Interface chemistry of a minibinder against a fungal histone H1

An exposed valine, set on a helix among asparagines, lysines and arginines, is the most distinctive residue of this site on histone H1 from Fungi incertae sedis. It offers the 93-residue minibinder a small nonpolar patch on a largely polar, positively charged surface. All structures and binding effects described here are computed, and none has been measured.

Target sequence: MARGSPAKSKKQASPPSHPKYEDMIRDAIVALKERKGSSRQAIKKYILNTYKLPDNAVTNNRLKLAITKGVDKGTFSFVNGKYSS

Starting binder sequence: GSKRKFIAVFDKEENEIVSAYYEDDDDDDDPPVLLIGEYDRENRRLRVSVIVAEYSPELMRLAEEAVAELRRQFPGLNITTEIVTEAEYEAQQ

In silico complex, binder last:
């Protein structure tokens, strides 16, 4: 379910509710341990469940962008519809 | 400093173009501006929601810059835009 920080002092931003997207994606790929790589949907399911993120449009699209950014910079590989690290 | 990086992805399965600005290559947080475009193939029209955390002058300026960059990358596409907050966008879904 939603995991949010409560309202806080005016001078301090709320702490992040999750690790960096790149780290969550890497953790998912490693944890899934699929020989031919992991699908985007498998990575998404793992992350939403593991880090208690909402399954909503903004989160899903942020993940999509982060995966693409990781492929562009060489952190992740994308072959035959699957992602590996 | 490095210039902001604009990243755009066309997702054929979802029929969407998703894009965002990021700070430098080392931006590890959520992008300050997220653009979600739903593509209507029949009308060749991209309806873009430009998502910001709040209506601040800085974010409004970044949103306008992001829209301009999106239009430059897809110059033949009929693009309509609406700036919304995350809360507003999710309430509409």
């Amino acid at each position: 379910m939603a995991r949010g920080s409560p309202a806080k002092s005016k001078k301090q931003a709320s702490p992040p509710s999750h690790p960096k997207y790149e780290d969550m994606i890497r953790d998912a790929i490693v944890a899934l341990k699929e020989r031919k790589g992991s699908s985007r949907q498998a990575i998404k399911k793992y992350i939403l469940n593991t880090y208690k993120l909402p399954d909503n449009a903004v989160t899903n699209n942020r993940l999509k962008l982060a995966i693409t950014k990781g492929v562009d910079k060489g952190t992740f590989s994308f072959v035959n519809g699957k992602y590996s690290s | 400093g490095s210039k902001r990086k604009f990243i755009a992805v066309f997702d054929k399965e979802e029929n969407e173009i998703v894009s965002a600005y990021y700070e430098d290559d080392d931006d590890d947080d959520d992008p300050p501006v997220l653009l979600i475009g739903e593509y209507d193939r029949e009308n060749r029209r991209l309806r873009v929601s430009v998502i910001v955390a709040e209506y601040s002058p800085e974010l409004m300026r970044l949103a306008e810059e992001a829209v301009a960059e999106l239009r430059r990358q897809f110059p033949g596409l009929n693009i309509t835009t609406e700036i919304v907050t995350e809360a507003e966008y999710e309430a509409q879904q």

In the starting model, that valine, target V58, meets L34 and I51 from the binder's strands and E90 from its second helix. Nearby, acidic binder residues pair with target R40, R62 and K64. Every change is made in the binder, and each design is built on and compared with the running best, initially the starting sequence.

E16N+L34K is predicted to impair binding greatly. In the running best, binder E16 on the second strand forms a salt bridge with target K64, and binder L34 on the third rests against target V58. The new design cannot be placed reliably, so its contacts are unknown. Removing an acid while adding a lysine plausibly suits this basic surface poorly, though the two effects cannot be separated. Neither change is kept.

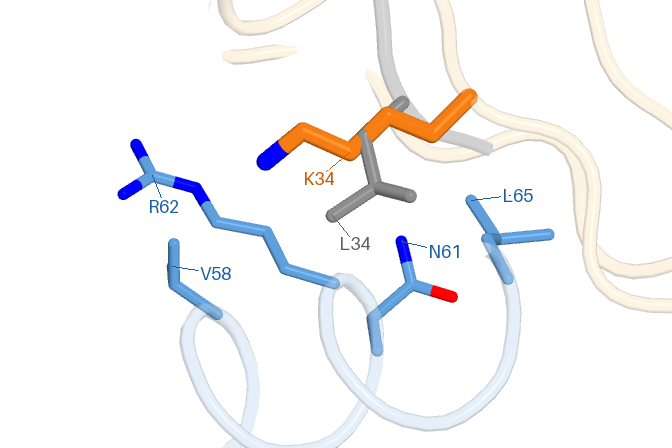
Binder change L34K beside target V58, N61, R62 and L65, with the old side chain in gray, the new one in orange and target residues in blue. The close-ups each come from a single predicted structure, whose polar contacts are dashed; the text counts only contacts that most of the models share.

L34Q+E90N comes out behind in the prediction and is dropped. Binder E90 originally lies against target N56, A57 and V58 and hydrogen-bonds to the backbone of A57 and V58. With L34 also replaced, both changes alter the surroundings of the target valine. No dependable arrangement emerges, but a polar glutamine is probably a poorer partner for valine than leucine is.

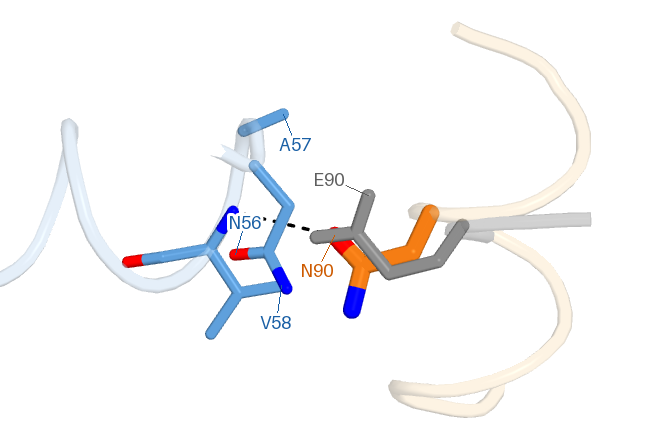
Binder change E90N with target N56, A57 and V58.

With V9A+E86Q, predicted binding is about the same, and the running best stands. On the binder's first strand, alanine still touches target T68 as valine does. On its second helix, Q86 trades the salt bridge to target R62 for packing against target V58. Elsewhere, binder E14 gains a salt bridge to target K64, while binder I7 loses touch with target K69. The charge at position 86 thus appears dispensable, at least when other contacts can compensate.

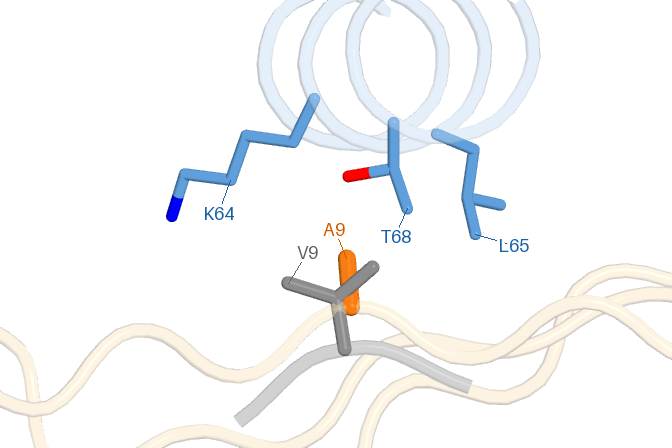
Binder change V9A near target K64, L65 and T68.

The modelled interface deteriorates sharply with Y22F+L34K, which is discarded. Binder Y22, on the second strand, lies against target K69; phenylalanine retains the ring but lacks the hydroxyl. Lysine again replaces the leucine that meets target V58, and the binder's placement becomes uncertain. Since both designs containing L34K fall far behind, a positive charge at this nonpolar contact is the likelier cause, although it is not tested alone.

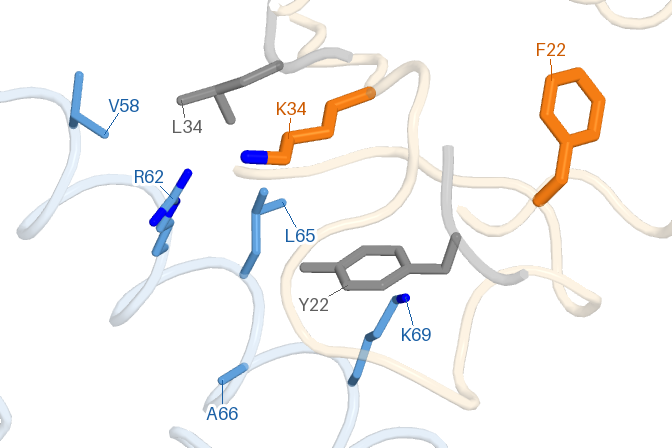
Binder changes Y22F+L34K with target V58, R62, L65, A66 and K69.

D11E+E16Y comes out level in the prediction and is not adopted. Binder D11, on the first strand, forms salt bridges with target R40 and K64, whereas the longer E11 keeps only the link to R40. Binder Y16 gives up the glutamate's pairing with target K64 and hydrogen-bonds to target N61. Binder D29 also settles against target Y21. These new contacts may offset the lost charge pairs.

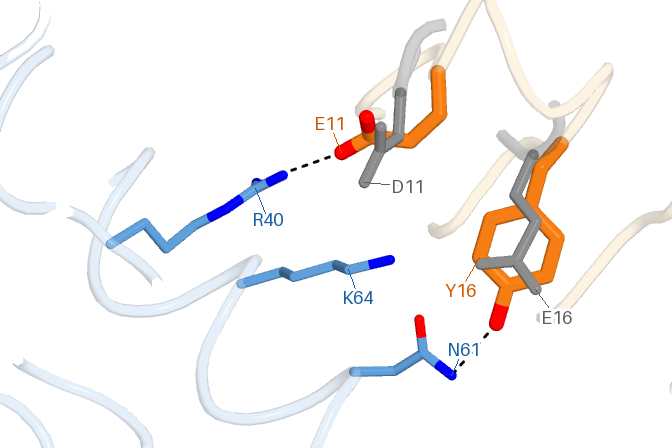
Binder changes D11E+E16Y with target R40, N61 and K64.

E14R+E86R falls far behind in the prediction and is set aside. Before the change, binder loop residue E14 only grazes target R40 and K64, while binder E86 pairs with target R62. The arginine design yields no trustworthy geometry. Given that a neutral glutamine is tolerated at position 86, repulsion from the basic target is a better explanation than loss of that salt bridge alone, and either reversal could contribute.

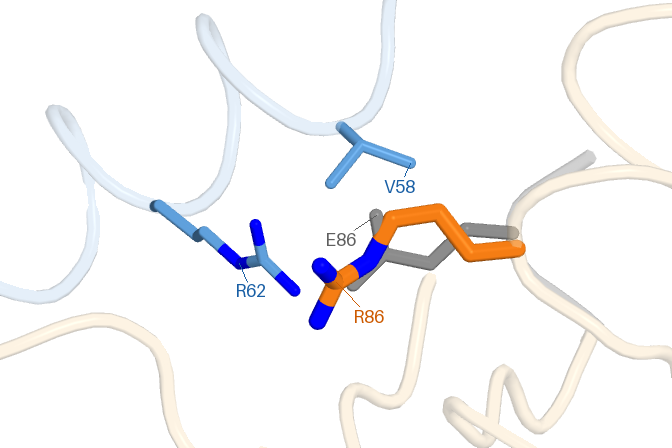
Binder change E86R, overlaid on the earlier design's pose, with target V58 and R62.

D30F+L34Q is predicted to impair binding, leaving the running best in place. Binder D30, in an acidic loop, hydrogen-bonds to target Y21 and forms a salt bridge with target R62. A phenylalanine side chain can do neither, and glutamine at position 34 makes the partner of target V58 polar. Either loss might matter, but the new complex is too uncertain to show which.

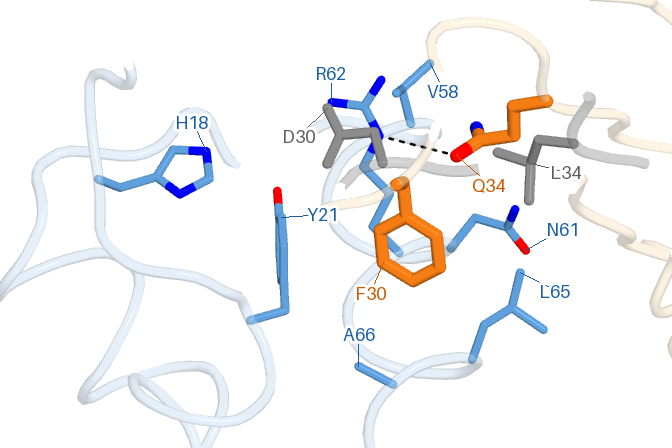
Binder changes D30F+L34Q with target residues including Y21, V58, N61 and R62.

D11E+D28E makes no appreciable difference to predicted binding and is not carried forward. Binder E11 retains the salt bridge to target R40 and still leans on target K64, though without pairing with its charge. In the acidic loop, binder D28 sits near the like-charged target E22, whereas E28 rests against target K20. That seemingly better setting may be balanced by the lost bridge, or both effects may be small.

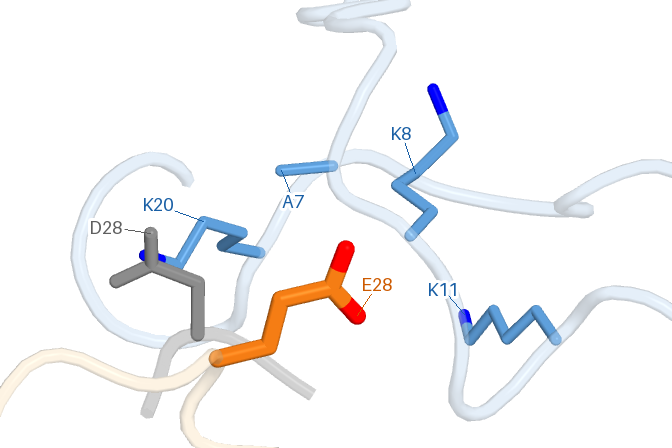
Binder change D28E with target A7, K8, K11 and K20.

For E14N+I51V, the prediction is essentially unchanged, and so is the running best. Binder N14 has no persistent contact where glutamate has only marginal ones, and on the fourth strand the shorter V51 scarcely reaches target V58, which isoleucine contacts. The binder shifts: its Y21, D29 and P31 gain contacts with target K69, Y21 and R62, respectively, while its I7, D11 and V18 lose interactions with target K69, R40 and N61. The exchange appears roughly even.

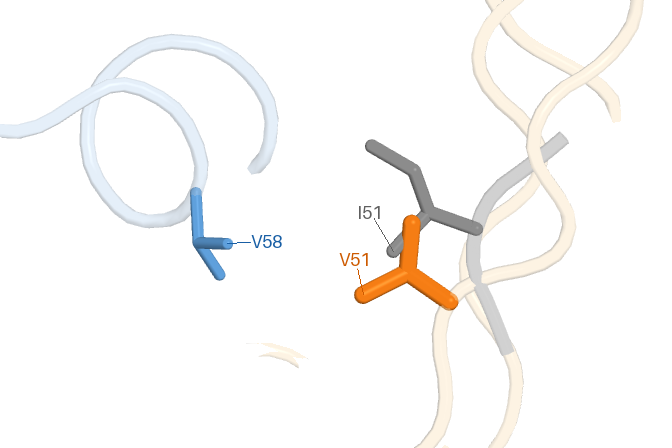
Binder change I51V beside target V58.

With I36T+Y89W, the modelled interface deteriorates, and neither change is retained. Binder I36, on the third strand, meets target N61, and binder Y89, on the second helix, covers target A57. Threonine offers less nonpolar surface, while tryptophan demands more room. Either could upset the fit along the target helix, but there is no reliable placement against which to check this.

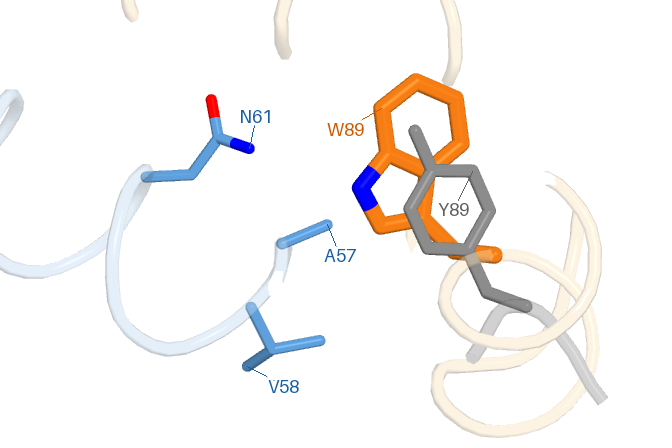
Binder change Y89W with target A57, V58 and N61.

E13L+Y22W comes out behind in the prediction and is dropped. Binder E13 is a loop residue at the edge of target R40's reach, and binder Y22 lies against target K69. The new side chains cannot be located with confidence. Reduced charge attraction or an oversized ring could be responsible.

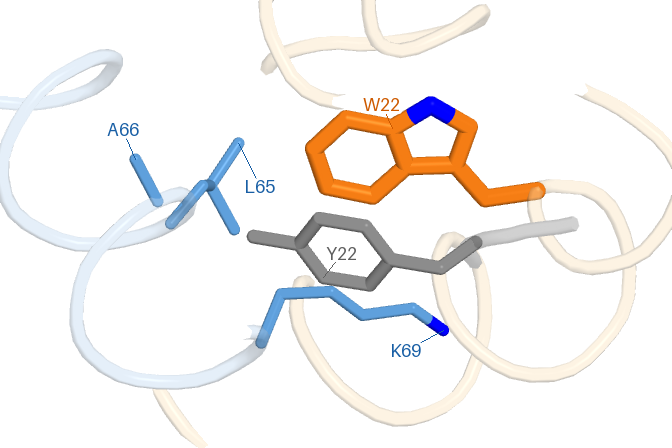
Binder change Y22W with target L65, A66 and K69.

A20G+D27E is predicted to improve binding and becomes the running best. Binder position 20, on the second strand, only brushes target L65 as either alanine or glycine. In the acidic loop, position 27 exchanges a faint contact with target K69 for an equally faint one with target K20. Binder D11 also stops packing against target K64. These contacts do not explain the gain.

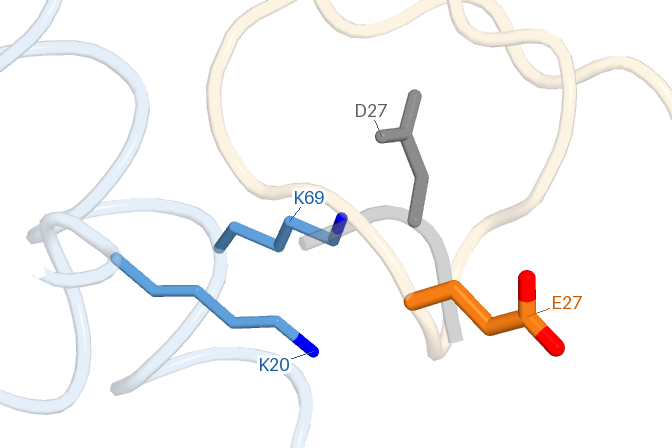
Binder change D27E with target K20 and K69.

V18S+P32V comes out ahead in the prediction, and both changes are carried forward. Binder V18, on the second strand, sits against target N61 and L65. Serine preserves that packing and adds a hydrogen bond to N61, suggesting that a small hydroxyl suits this partly polar spot. On the third strand, V32 lightly touches target P6, where proline has no lasting contact. Binder D11 and A53 gain packing against target K64 and A7, respectively, and binder E90 loses its hydrogen bond to the target A57 backbone. Neither change can be credited alone.

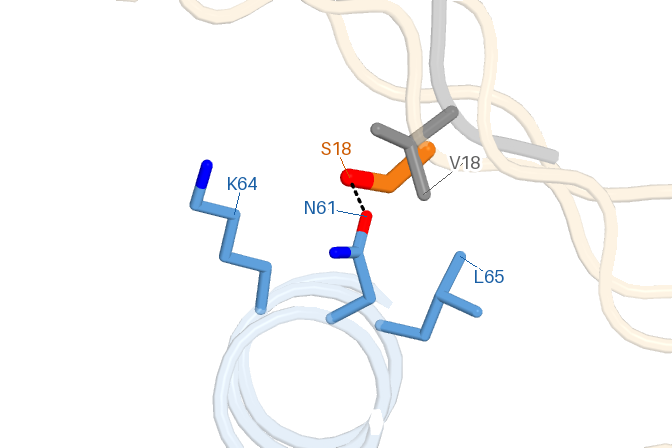
Binder change V18S with target N61, K64 and L65.

E14R+S18K is predicted to impair binding severely and is rejected. Binder K18 still hydrogen-bonds to target N61, but its packing moves from target L65 to K64. Binder R14 loses even the glutamate's glancing contact with that lysine. The binder shifts, and although its E90 and Q93 gain contacts with target A57, the salt bridges from binder D11 to target R40 and binder E16 to target K64 break. The added positive charge probably pushes this region away from its basic partners.

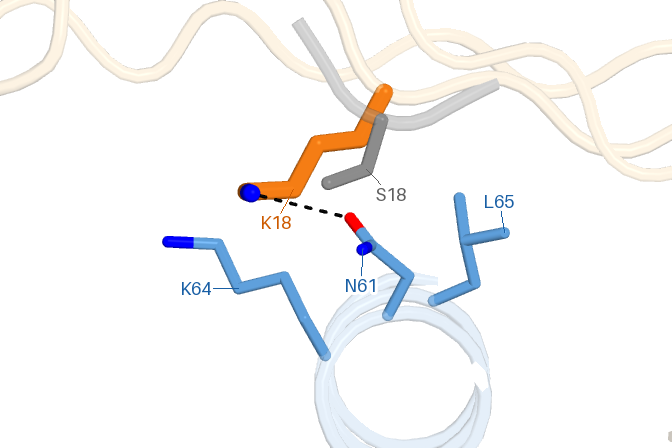
Binder change S18K with target N61, K64 and L65.

The modelled interface improves with D30E+A53S, which becomes the running best. By this stage, binder D30 only skims target S5, Y21 and R62. Glutamate, longer by a methylene group, packs against target Y21 and forms a salt bridge with target R62. Binder S53, in a loop, loses the alanine's contact with target A7. The extra reach at position 30 is a plausible source of the gain, though it is not isolated.

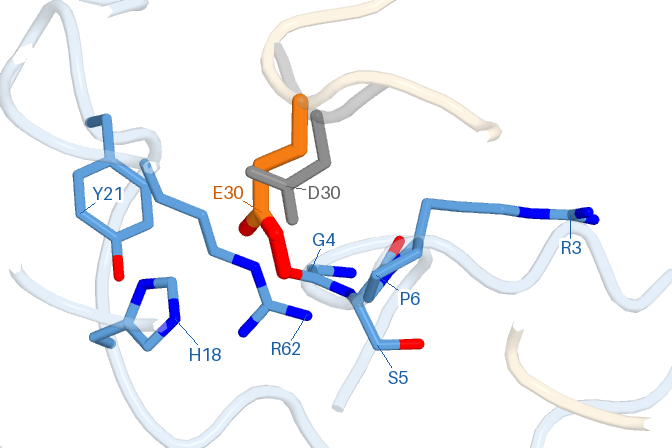
Binder change D30E with target residues including S5, H18, Y21 and R62.

E30H+E90D leaves predicted binding much as it is, and the changes are not kept. Binder H30 rests against target R62 but lacks the salt bridge and the contact with target Y21. The shorter D90 hardly reaches target N56 and V58, losing the hydrogen bond to the V58 backbone. Binder V9, D28 and D29 also lose interactions with target T68, K69 and Y21, respectively. The contacts do not account for the even outcome, which suggests that neither glutamate is essential.

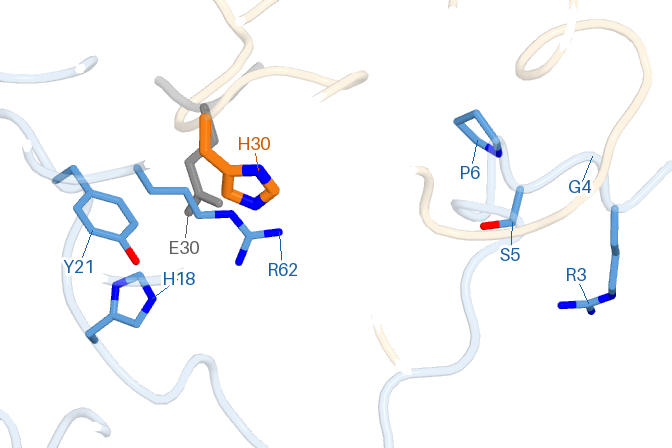
Binder change E30H with target residues including S5, H18, Y21 and R62.

E14P+E16V comes out behind in the prediction and is discarded. In the running best, binder E14 and E16 both form salt bridges with target K64; neither proline nor valine holds a steady contact. Binder V9 gains packing against target K64 and binder E90 a hydrogen bond to the target A57 backbone, while binder S18 and I36 lose packing against target N61 and A57, respectively. Earlier designs tolerate a neutral polar replacement of either glutamate, so losing both may be the problem, although proline could also distort the loop.

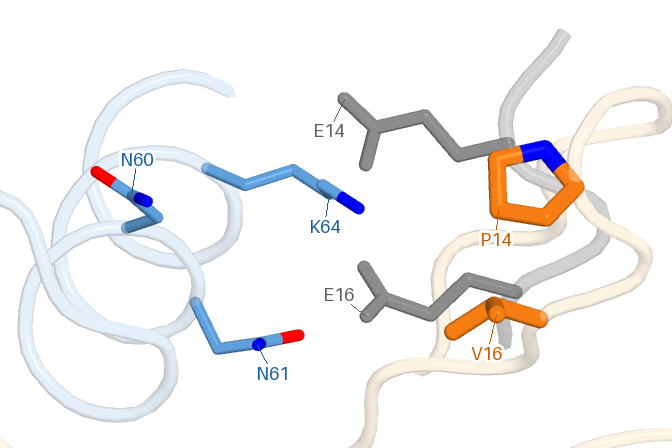
Binder changes E14P+E16V with target N60, N61 and K64.

The best design overall carries V18S+A20G+D27E+D30E+P32V+A53S. It comes out far ahead of the starting sequence in the prediction, and its interface is modelled with confidence.

Final binder sequence: GSKRKFIAVFDKEENEISSGYYEDDDEDDEPVVLLIGEYDRENRRLRVSVIVSEYSPELMRLAEEAVAELRRQFPGLNITTEIVTEAEYEAQQ

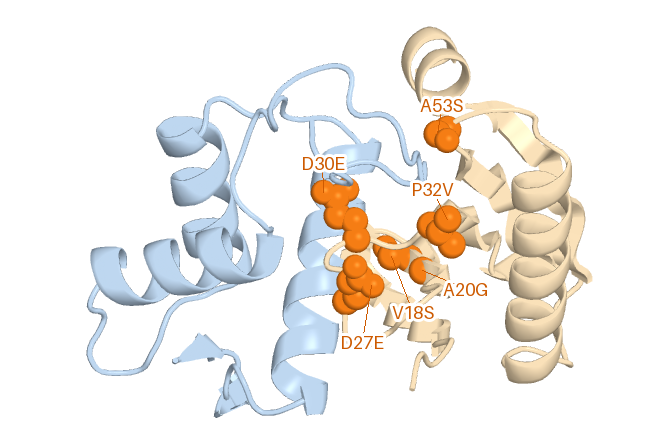
The whole final complex, with the target in pale blue, the binder in pale orange and the side chains that differ from the start as orange spheres.

Against this target, the predictions favor a nonpolar center surrounded by acidic side chains. Binder L34, I36 and Y89 together cover target A57, V58 and N61, with binder E90 hydrogen-bonding to the adjoining target backbone. Binder I7, V9 and Y22 continue the packing along target L65, T68 and K69. Between these patches, a small hydrogen-bonding residue at binder position 18 appears to suit target N61. Around them, binder D11, E14 and E16 pair with target K64, D11 also with target R40, E30 and E86 with target R62, and D25 with target K69.

Individual salt bridges often seem exchangeable for other contacts, and smaller nonpolar residues are tolerated at binder positions 9 and 51. The predictions disfavor polar or charged replacements for L34, added lysine or arginine facing the basic surface, and removal of both acids at positions 14 and 16. Designs with tryptophan at position 22 or 89 also fall behind. Because every change is made alongside another, these preferences are inferences, best supported for keeping position 34 nonpolar and avoiding added positive charge.